Student: The target is a ferrous iron transporter FeoA-like domain-containing protein from the Asgard group.

Its sequence is: MKQLLLLIDIDENKIVLVKEISAGYKAQRFLADLGIHEGERIRVTKNDVGPVIVEVKGTRVAIGRGLAIKVKVLLEE

The starting nanobody, numbered sequentially along its chain, is: QVQLQESGGGLVQPGGSLRLSCAASGTGYSINNMGWYRQAPGKERELVASIFSDNKTIYAESVEGRFTISRDNVKNTLYLQMNSLKPEDTAMYYCRDYDSRSWGQGTQVTVSS

Folding the sequences together gives this model.
Amino acid sequence: MKQLLLLIDIDENKIVLVKEISAGYKAQRFLADLGIHEGERIRVTKNDVGPVIVEVKGTRVAIGRGLAIKVKVLLEE
Amino acid sequence: QVQLQESGGGLVQPGGSLRLSCAASGTGYSINNMGWYRQAPGKERELVASIFSDNKTIYAESVEGRFTISRDNVKNTLYLQMNSLKPEDTAMYYCRDYDSRSWGQGTQVTVSS
């Protein structure tokens, strides 16, 4: 069963589908330039005390917590 | 060390309304980026609504137009106004502080005839 969450909620080694980014245009552009946009699948590699580290198309990207709370994702098993 | 306490749950008939509250406490703490989640029996916890420091909000599609998230920074309290309640909204509702990653203990909402 798929589960709607925010990127900040996702445990390590989980793959999620980006559903919506509720940040302003500048932040959405920043994420899109890194390959992170609605419809993209990303893997959370670290989500502990610092930035959320994700892997998108083989590239590691650090997403600050303030931005990670604004990324709506669907958790797929 | 943020402590979160939900209240306002209860039994309500379909079409009814409830207002949930989440009181935040802790030394020097002010609520900022917060959210409401719910967990129905036999299901995983899911996002209901979030409110951010810039007052932008996110809602789950299933509740958009019926639920309203808000906060009162003077009372350090997060709210969820739930209108037009349906049996499918029956769940334990949790508030979350994103900055501290803290969860509340939950308040039960039951929508039933």

Tutor: All structures and changes in binding here are computational predictions, and none is confirmed by measurement.

Student: What does K56R, in the binder's CDR2, do?

Tutor: Predicted affinity increases, and this mutant becomes the running best. The lysine only grazes target S22, whereas the arginine rests against target A23. Nearby, binder T57 gains a backbone hydrogen bond to target S22 and binder I58 meets target K72, though a few contacts elsewhere disappear. The charge is unchanged, so the benefit may come from how the larger side chain seats the loop.

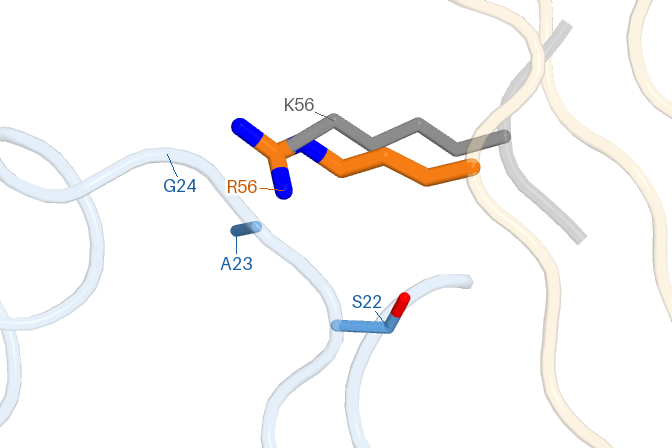
K56R near target S22, A23 and G24, with the old side chain gray, the new one orange and target residues blue. Dashes in these pictures mark polar contacts in a single prediction; the discussion ignores those that don't recur across predictions.

Student: And F52L, in the same loop?

Tutor: It scores far below the running best. Binder F52 lies against I69 and K70 on a target helix, and with leucine there is no reliable model of the complex. Leucine is still hydrophobic, which suggests that this patch needs the broad, flat surface of a ring.

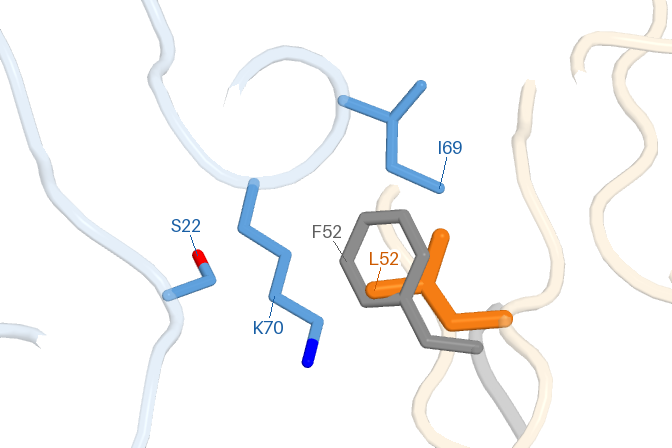
F52L beside target S22, I69 and K70.

Student: How does F52Y/R56G fare?

Tutor: It gives a predicted gain, and both mutations are carried forward. Tyrosine keeps the ring against target I69 and K70, and its hydroxyl allows a new hydrogen bond to the I69 backbone. Glycine gives up the arginine's contact with target A23. The added bond is a plausible cause, but glycine may also let the loop turn more easily, and this mutant cannot separate the two.

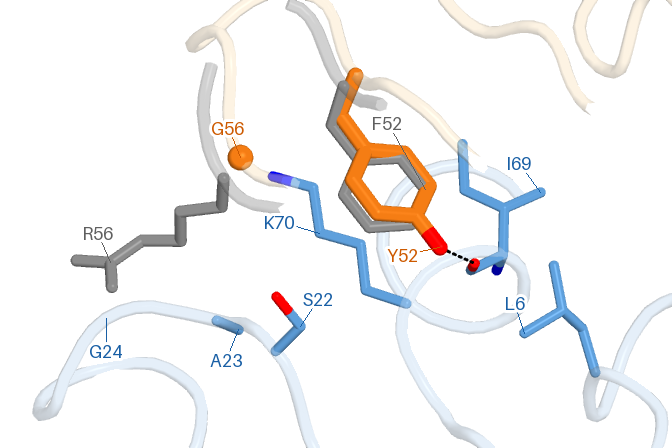
F52Y/R56G with target L6, S22, A23, G24, I69 and K70.

Student: What about R101K, in CDR3?

Tutor: Predicted affinity is about the same, so the arginine stays. Either side chain donates a hydrogen bond to the backbone of target D48, and either places a positive charge near target R65. Lysine loses the packing against R65 and presumably leaves the repulsion unresolved.

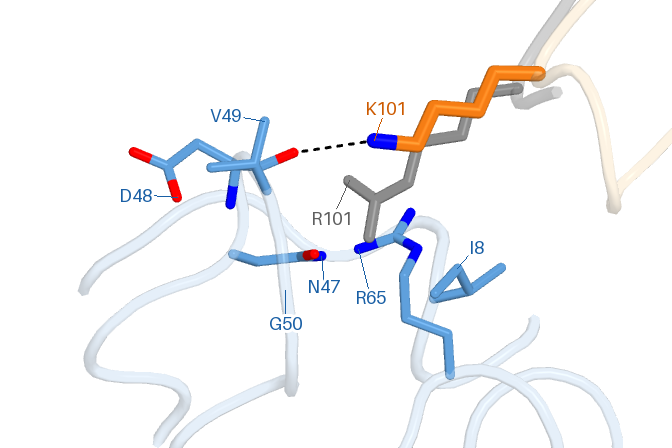
R101K among target I8, N47, D48, V49, G50 and R65.

Student: What happens with R96Y, also in CDR3?

Tutor: The predicted effect is strongly negative. Binder R96 forms a salt bridge with D9 on a target helix, and the mutant cannot be placed on the target with confidence. Tyrosine can donate a hydrogen bond but has no positive charge to offer the carboxylate, so the charge pair is probably an anchor.

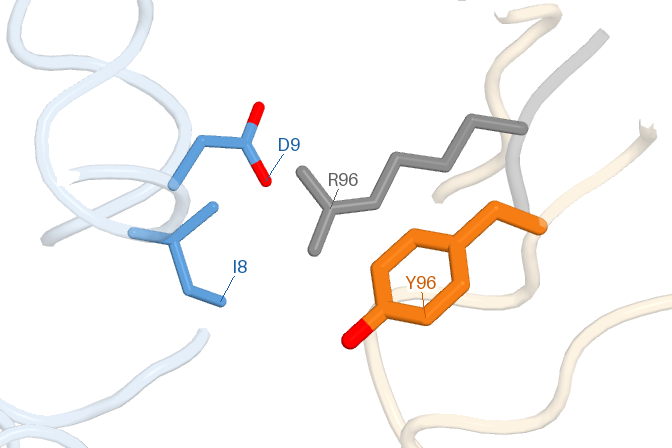
R96Y next to target I8 and D9.

Student: And Y52W/S100A?

Tutor: This pair underperforms badly in silico, with no dependable bound arrangement. Binder S100, in CDR3, has no lasting contact to lose, while Y52 both packs and hydrogen bonds at target I69. Tryptophan is bulkier and lacks the hydroxyl, making it the likelier cause, although the alanine may contribute.

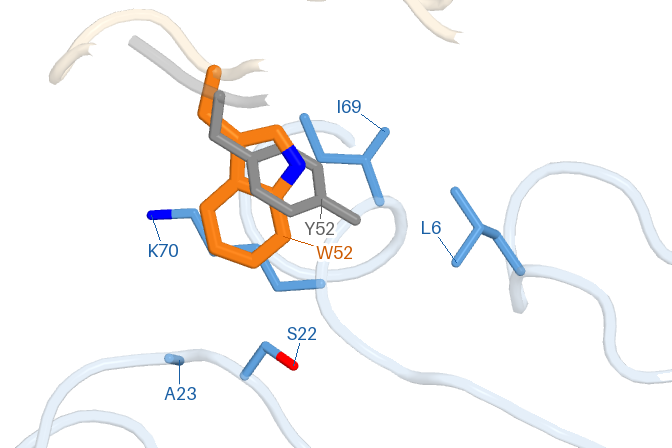
Y52W with target L6, S22, A23, I69 and K70.

Student: What comes of S50D/Y52H/D99A?

Tutor: A large predicted loss. The model finds no convincing complex, so only the old contacts offer clues. Binder S50 brushes target L6, where aspartate would put a charge beside a hydrophobic side chain. Histidine offers target I69 and K70 a smaller, more polar ring than tyrosine. Binder D99 has no stable contact in the running best. Any of these mutations could share the blame.

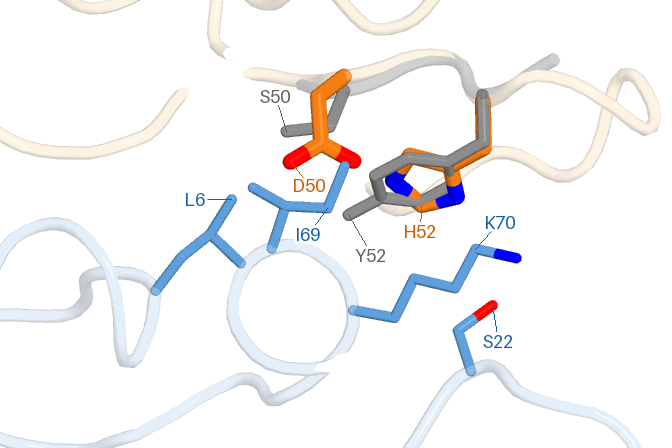
S50D/Y52H laid onto the earlier design's pose, with target L6, S22, I69 and K70.

Student: How does Y52D/S100T compare?

Tutor: It scores far below the running best. The aspartate still touches target I69 and K70, and even forms a salt bridge with K70, but the hydrogen bond to the I69 backbone is gone. Farther away, binder framework residues E44 and R45 lose their contacts with target Q3, and binder L47 loses its backbone pairing with target L4. Binder residue 100 makes no steady contact either way. Apparently a new salt bridge cannot make up for a poorer overall fit.

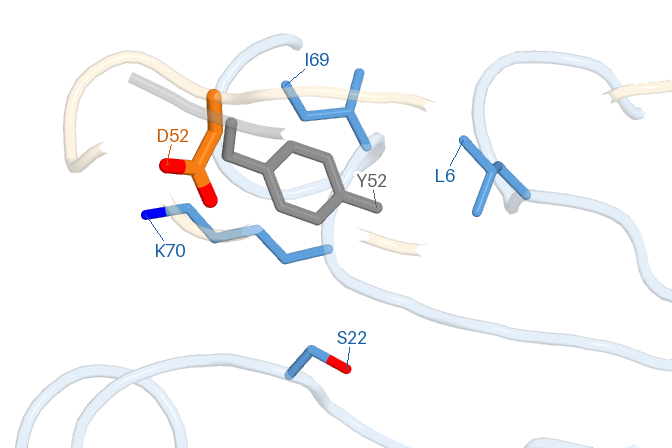
Y52D beside target L6, S22, I69 and K70.

Student: What does Y59L do in CDR2?

Tutor: The predicted effect is neutral, and the running best is unchanged. Both residues hydrogen bond to target K72 through the binder's backbone, which probably explains why the side chain can be exchanged.

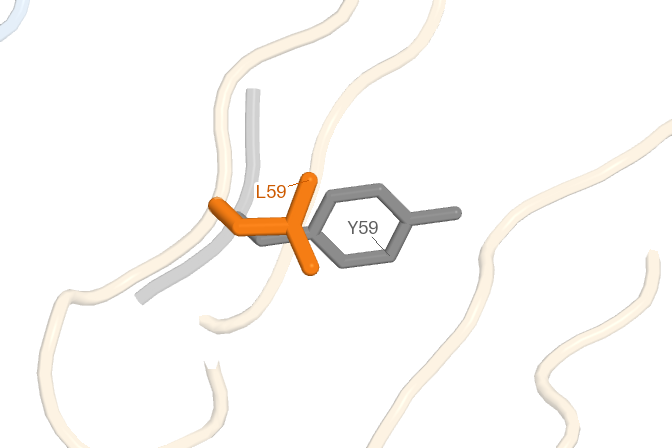
Y59L, with no target residue near enough to be drawn.

Student: And R96Y/S100N?

Tutor: Predicted affinity decreases sharply, and the binding mode becomes uncertain. The salt bridge to target D9 is again removed, while binder S100 has no regular partner to begin with. R96Y alone is enough for a loss of this size, and the asparagine does not rescue it.

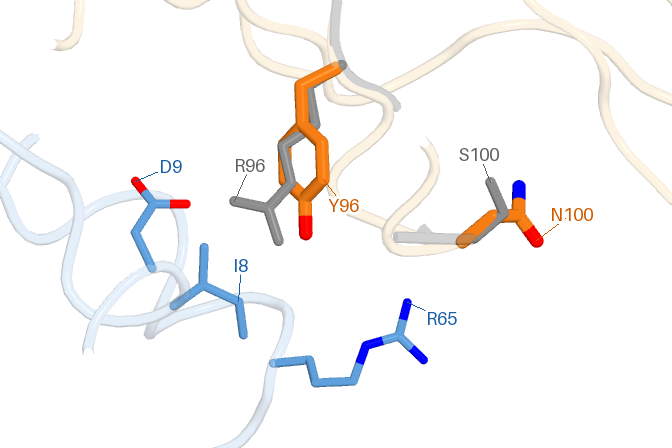
R96Y/S100N laid onto the earlier design's pose, with target I8, D9 and R65.

Student: What about I31L/Y52D/S100T?

Tutor: It underperforms by a wide margin in silico. Binder positions 31, in CDR1, and 100 make no persistent contact before or after. The aspartate now touches only target K70, without the tyrosine's hold on I69, and the framework loses contacts with target Q3, L4 and L5. Adding I31L does not repair the Y52D/S100T pair.

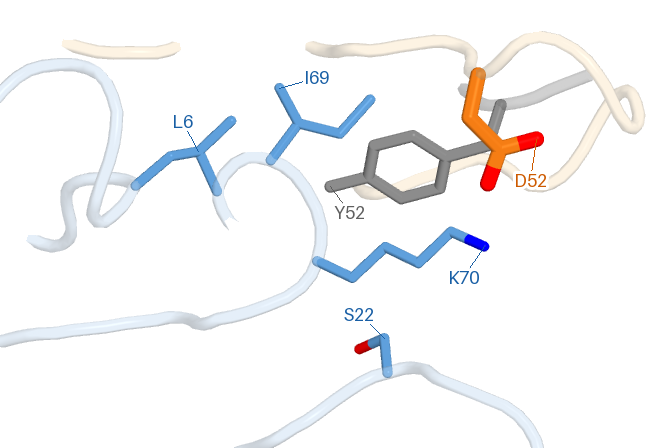
Y52D in the triple mutant, with target L6, S22, I69 and K70.

Student: How does S30T/Y59L/R101E turn out?

Tutor: It outperforms the running best in silico and takes its place, with all three mutations kept. Binder R101 holds a positive charge near target R65, and glutamate turns that pairing into a salt bridge. The hydrogen bond to the target D48 backbone goes, as does the salt bridge from binder D54 to target K70. Binder residue 30, in CDR1, has no steady contact, and L59 keeps the backbone bond to target K72.

Since Y59L alone is neutral, as is keeping the positive charge with R101K, charge reversal is the likeliest explanation. A contribution from the other mutations cannot be excluded.

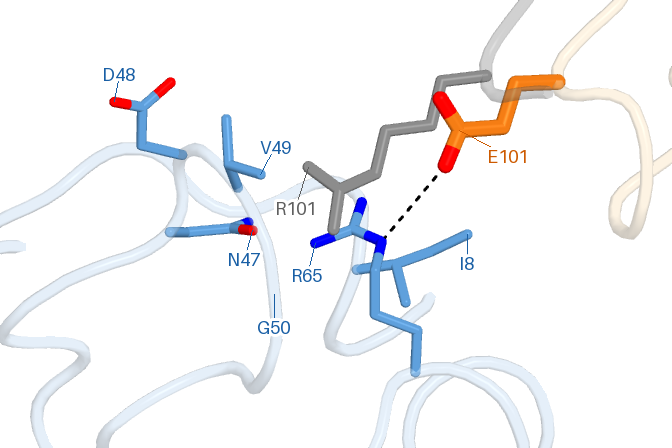
R101E among target I8, N47, D48, V49, G50 and R65.

Student: What is the effect of Y52G?

Tutor: A large predicted loss. In the running best, the tyrosine sits against target S22, I69 and K70 and bonds to the I69 backbone, while glycine scarcely reaches I69. The binder shifts, losing framework contacts with target Q3 and L4 and bringing its R96 near the like charge of target R65. Binder D54 regains its salt bridge, but that is not enough. This single mutation suggests that the ring helps position the whole nanobody.

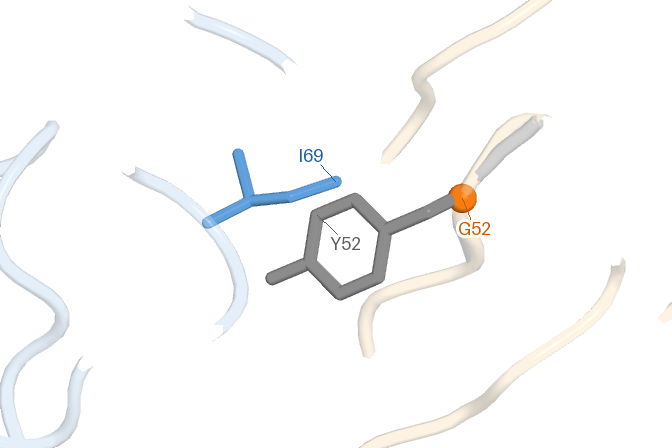
Y52G near target I69, with the old binder laid onto the new pose.

Student: And N55D, in CDR2?

Tutor: It scores level with the running best and is not kept. Neither asparagine nor aspartate engages the target consistently, so the added negative charge seems to have no partner.

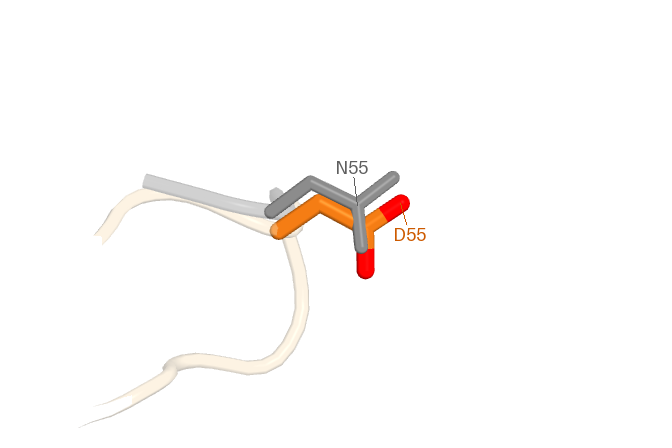
N55D, with no target residue within drawing distance.

Student: What does T57K do?

Tutor: Predicted affinity hardly moves, so threonine stays. This CDR2 position hydrogen bonds to target S22 through its main chain. Lysine preserves that bond, and its long, charged side chain adds no contact.

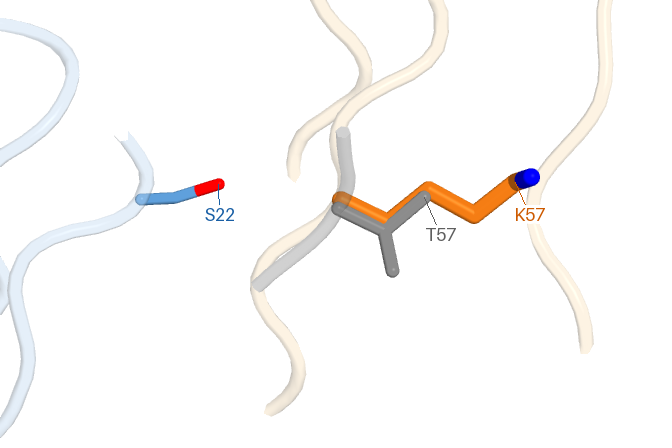
T57K beside target S22.

Student: How about Y52L/T57N?

Tutor: The predicted effect is strongly negative, and no trustworthy complex emerges. Leucine removes the ring and hydroxyl that meet target I69. Asparagine could in principle keep the backbone bond to target S22, as lysine does. Together with the F52L result, that points toward binder position 52 as the cause.

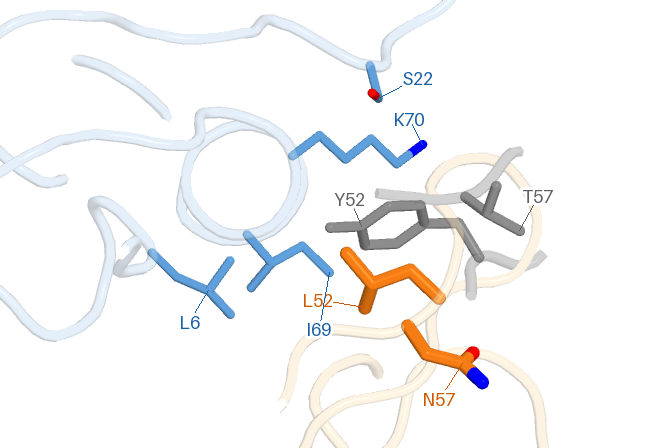
Y52L/T57N with target L6, S22, I69 and K70.

Student: What happens with M34G, in CDR1?

Tutor: It scores above the running best and is carried forward. Neither methionine nor glycine has a steady contact with the target, although the salt bridge between binder D54 and target K70 returns. An indirect adjustment of the loops is possible, but the contacts at position 34 do not explain the gain. This residue usually points into a nanobody's core, so glycine could also carry a cost in folding stability.

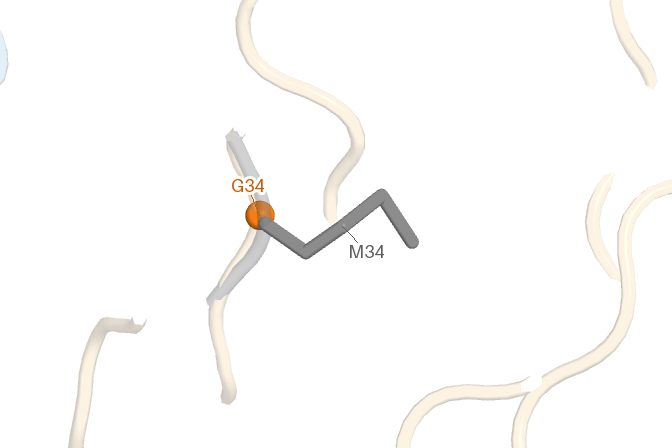
M34G, with no target residue close enough to show.

Student: And G56Q?

Tutor: Predicted affinity decreases, so glycine stays. Both residues only skim target S22, and the contacts give no clear reason. The CDR2 turn may favor glycine's flexibility, though the earlier advantage of arginine over lysine suggests that other factors matter here too.

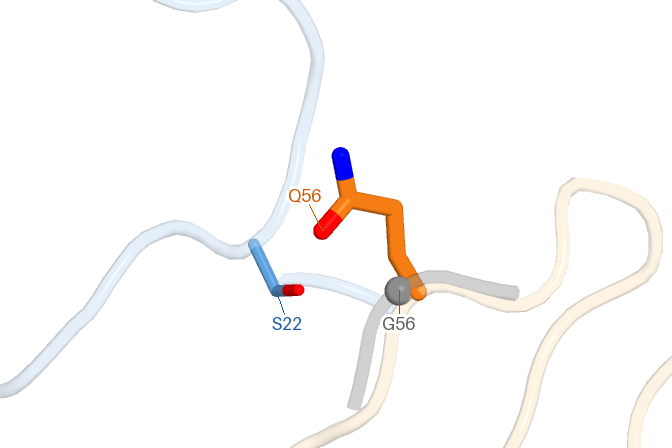
G56Q next to target S22.

Student: Which design is best overall?

Tutor: The one carrying S30T/M34G/F52Y/K56G/Y59L/R101E. It scores far above the starting nanobody, and its interface is predicted with confidence.

Its sequence is: QVQLQESGGGLVQPGGSLRLSCAASGTGYTINNGGWYRQAPGKERELVASIYSDNGTILAESVEGRFTISRDNVKNTLYLQMNSLKPEDTAMYYCRDYDSESWGQGTQVTVSS

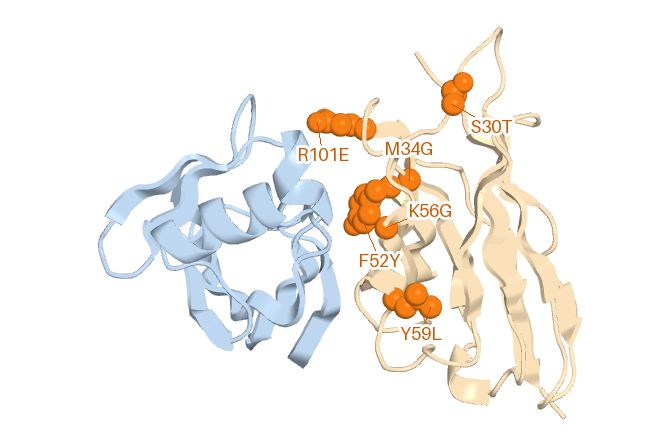
The whole final complex, with the target pale blue, the binder pale orange and side chains that differ from the start as orange spheres.

Student: What does this target want from a binder?

Tutor: The predictions favor a six-membered aromatic ring at binder position 52, lying against target I69 and K70, preferably tyrosine with its bond to the I69 backbone. They also favor complementary charges: binder R96 opposite target D9, probably glutamate at binder 101 opposite target R65, and binder D54 near target K70, although a predicted gain is possible without that last bridge.

Around these, binder N33 and Y98 cover target I69, Y98 also meets target L6, and binder I58 rests on target S22, K70 and K72. In the binder's framework, Y37 bonds to target D9, while E44, R45 and L47 hold the target strand from Q3 to L6. None of these is mutated, so their ideal side chains are unknown, but losing strand contacts accompanies several large predicted losses. Binder positions 57 and 59 bond through the backbone and tolerate lysine and leucine respectively, and glycine is favored at 34 and 56 for less clear reasons.

The predictions argue against replacing binder R96 with tyrosine, leaving a positive charge facing target R65, or putting leucine or glycine at binder 52. Aspartate, histidine and tryptophan there also look unfavorable, though each appears only alongside other mutations.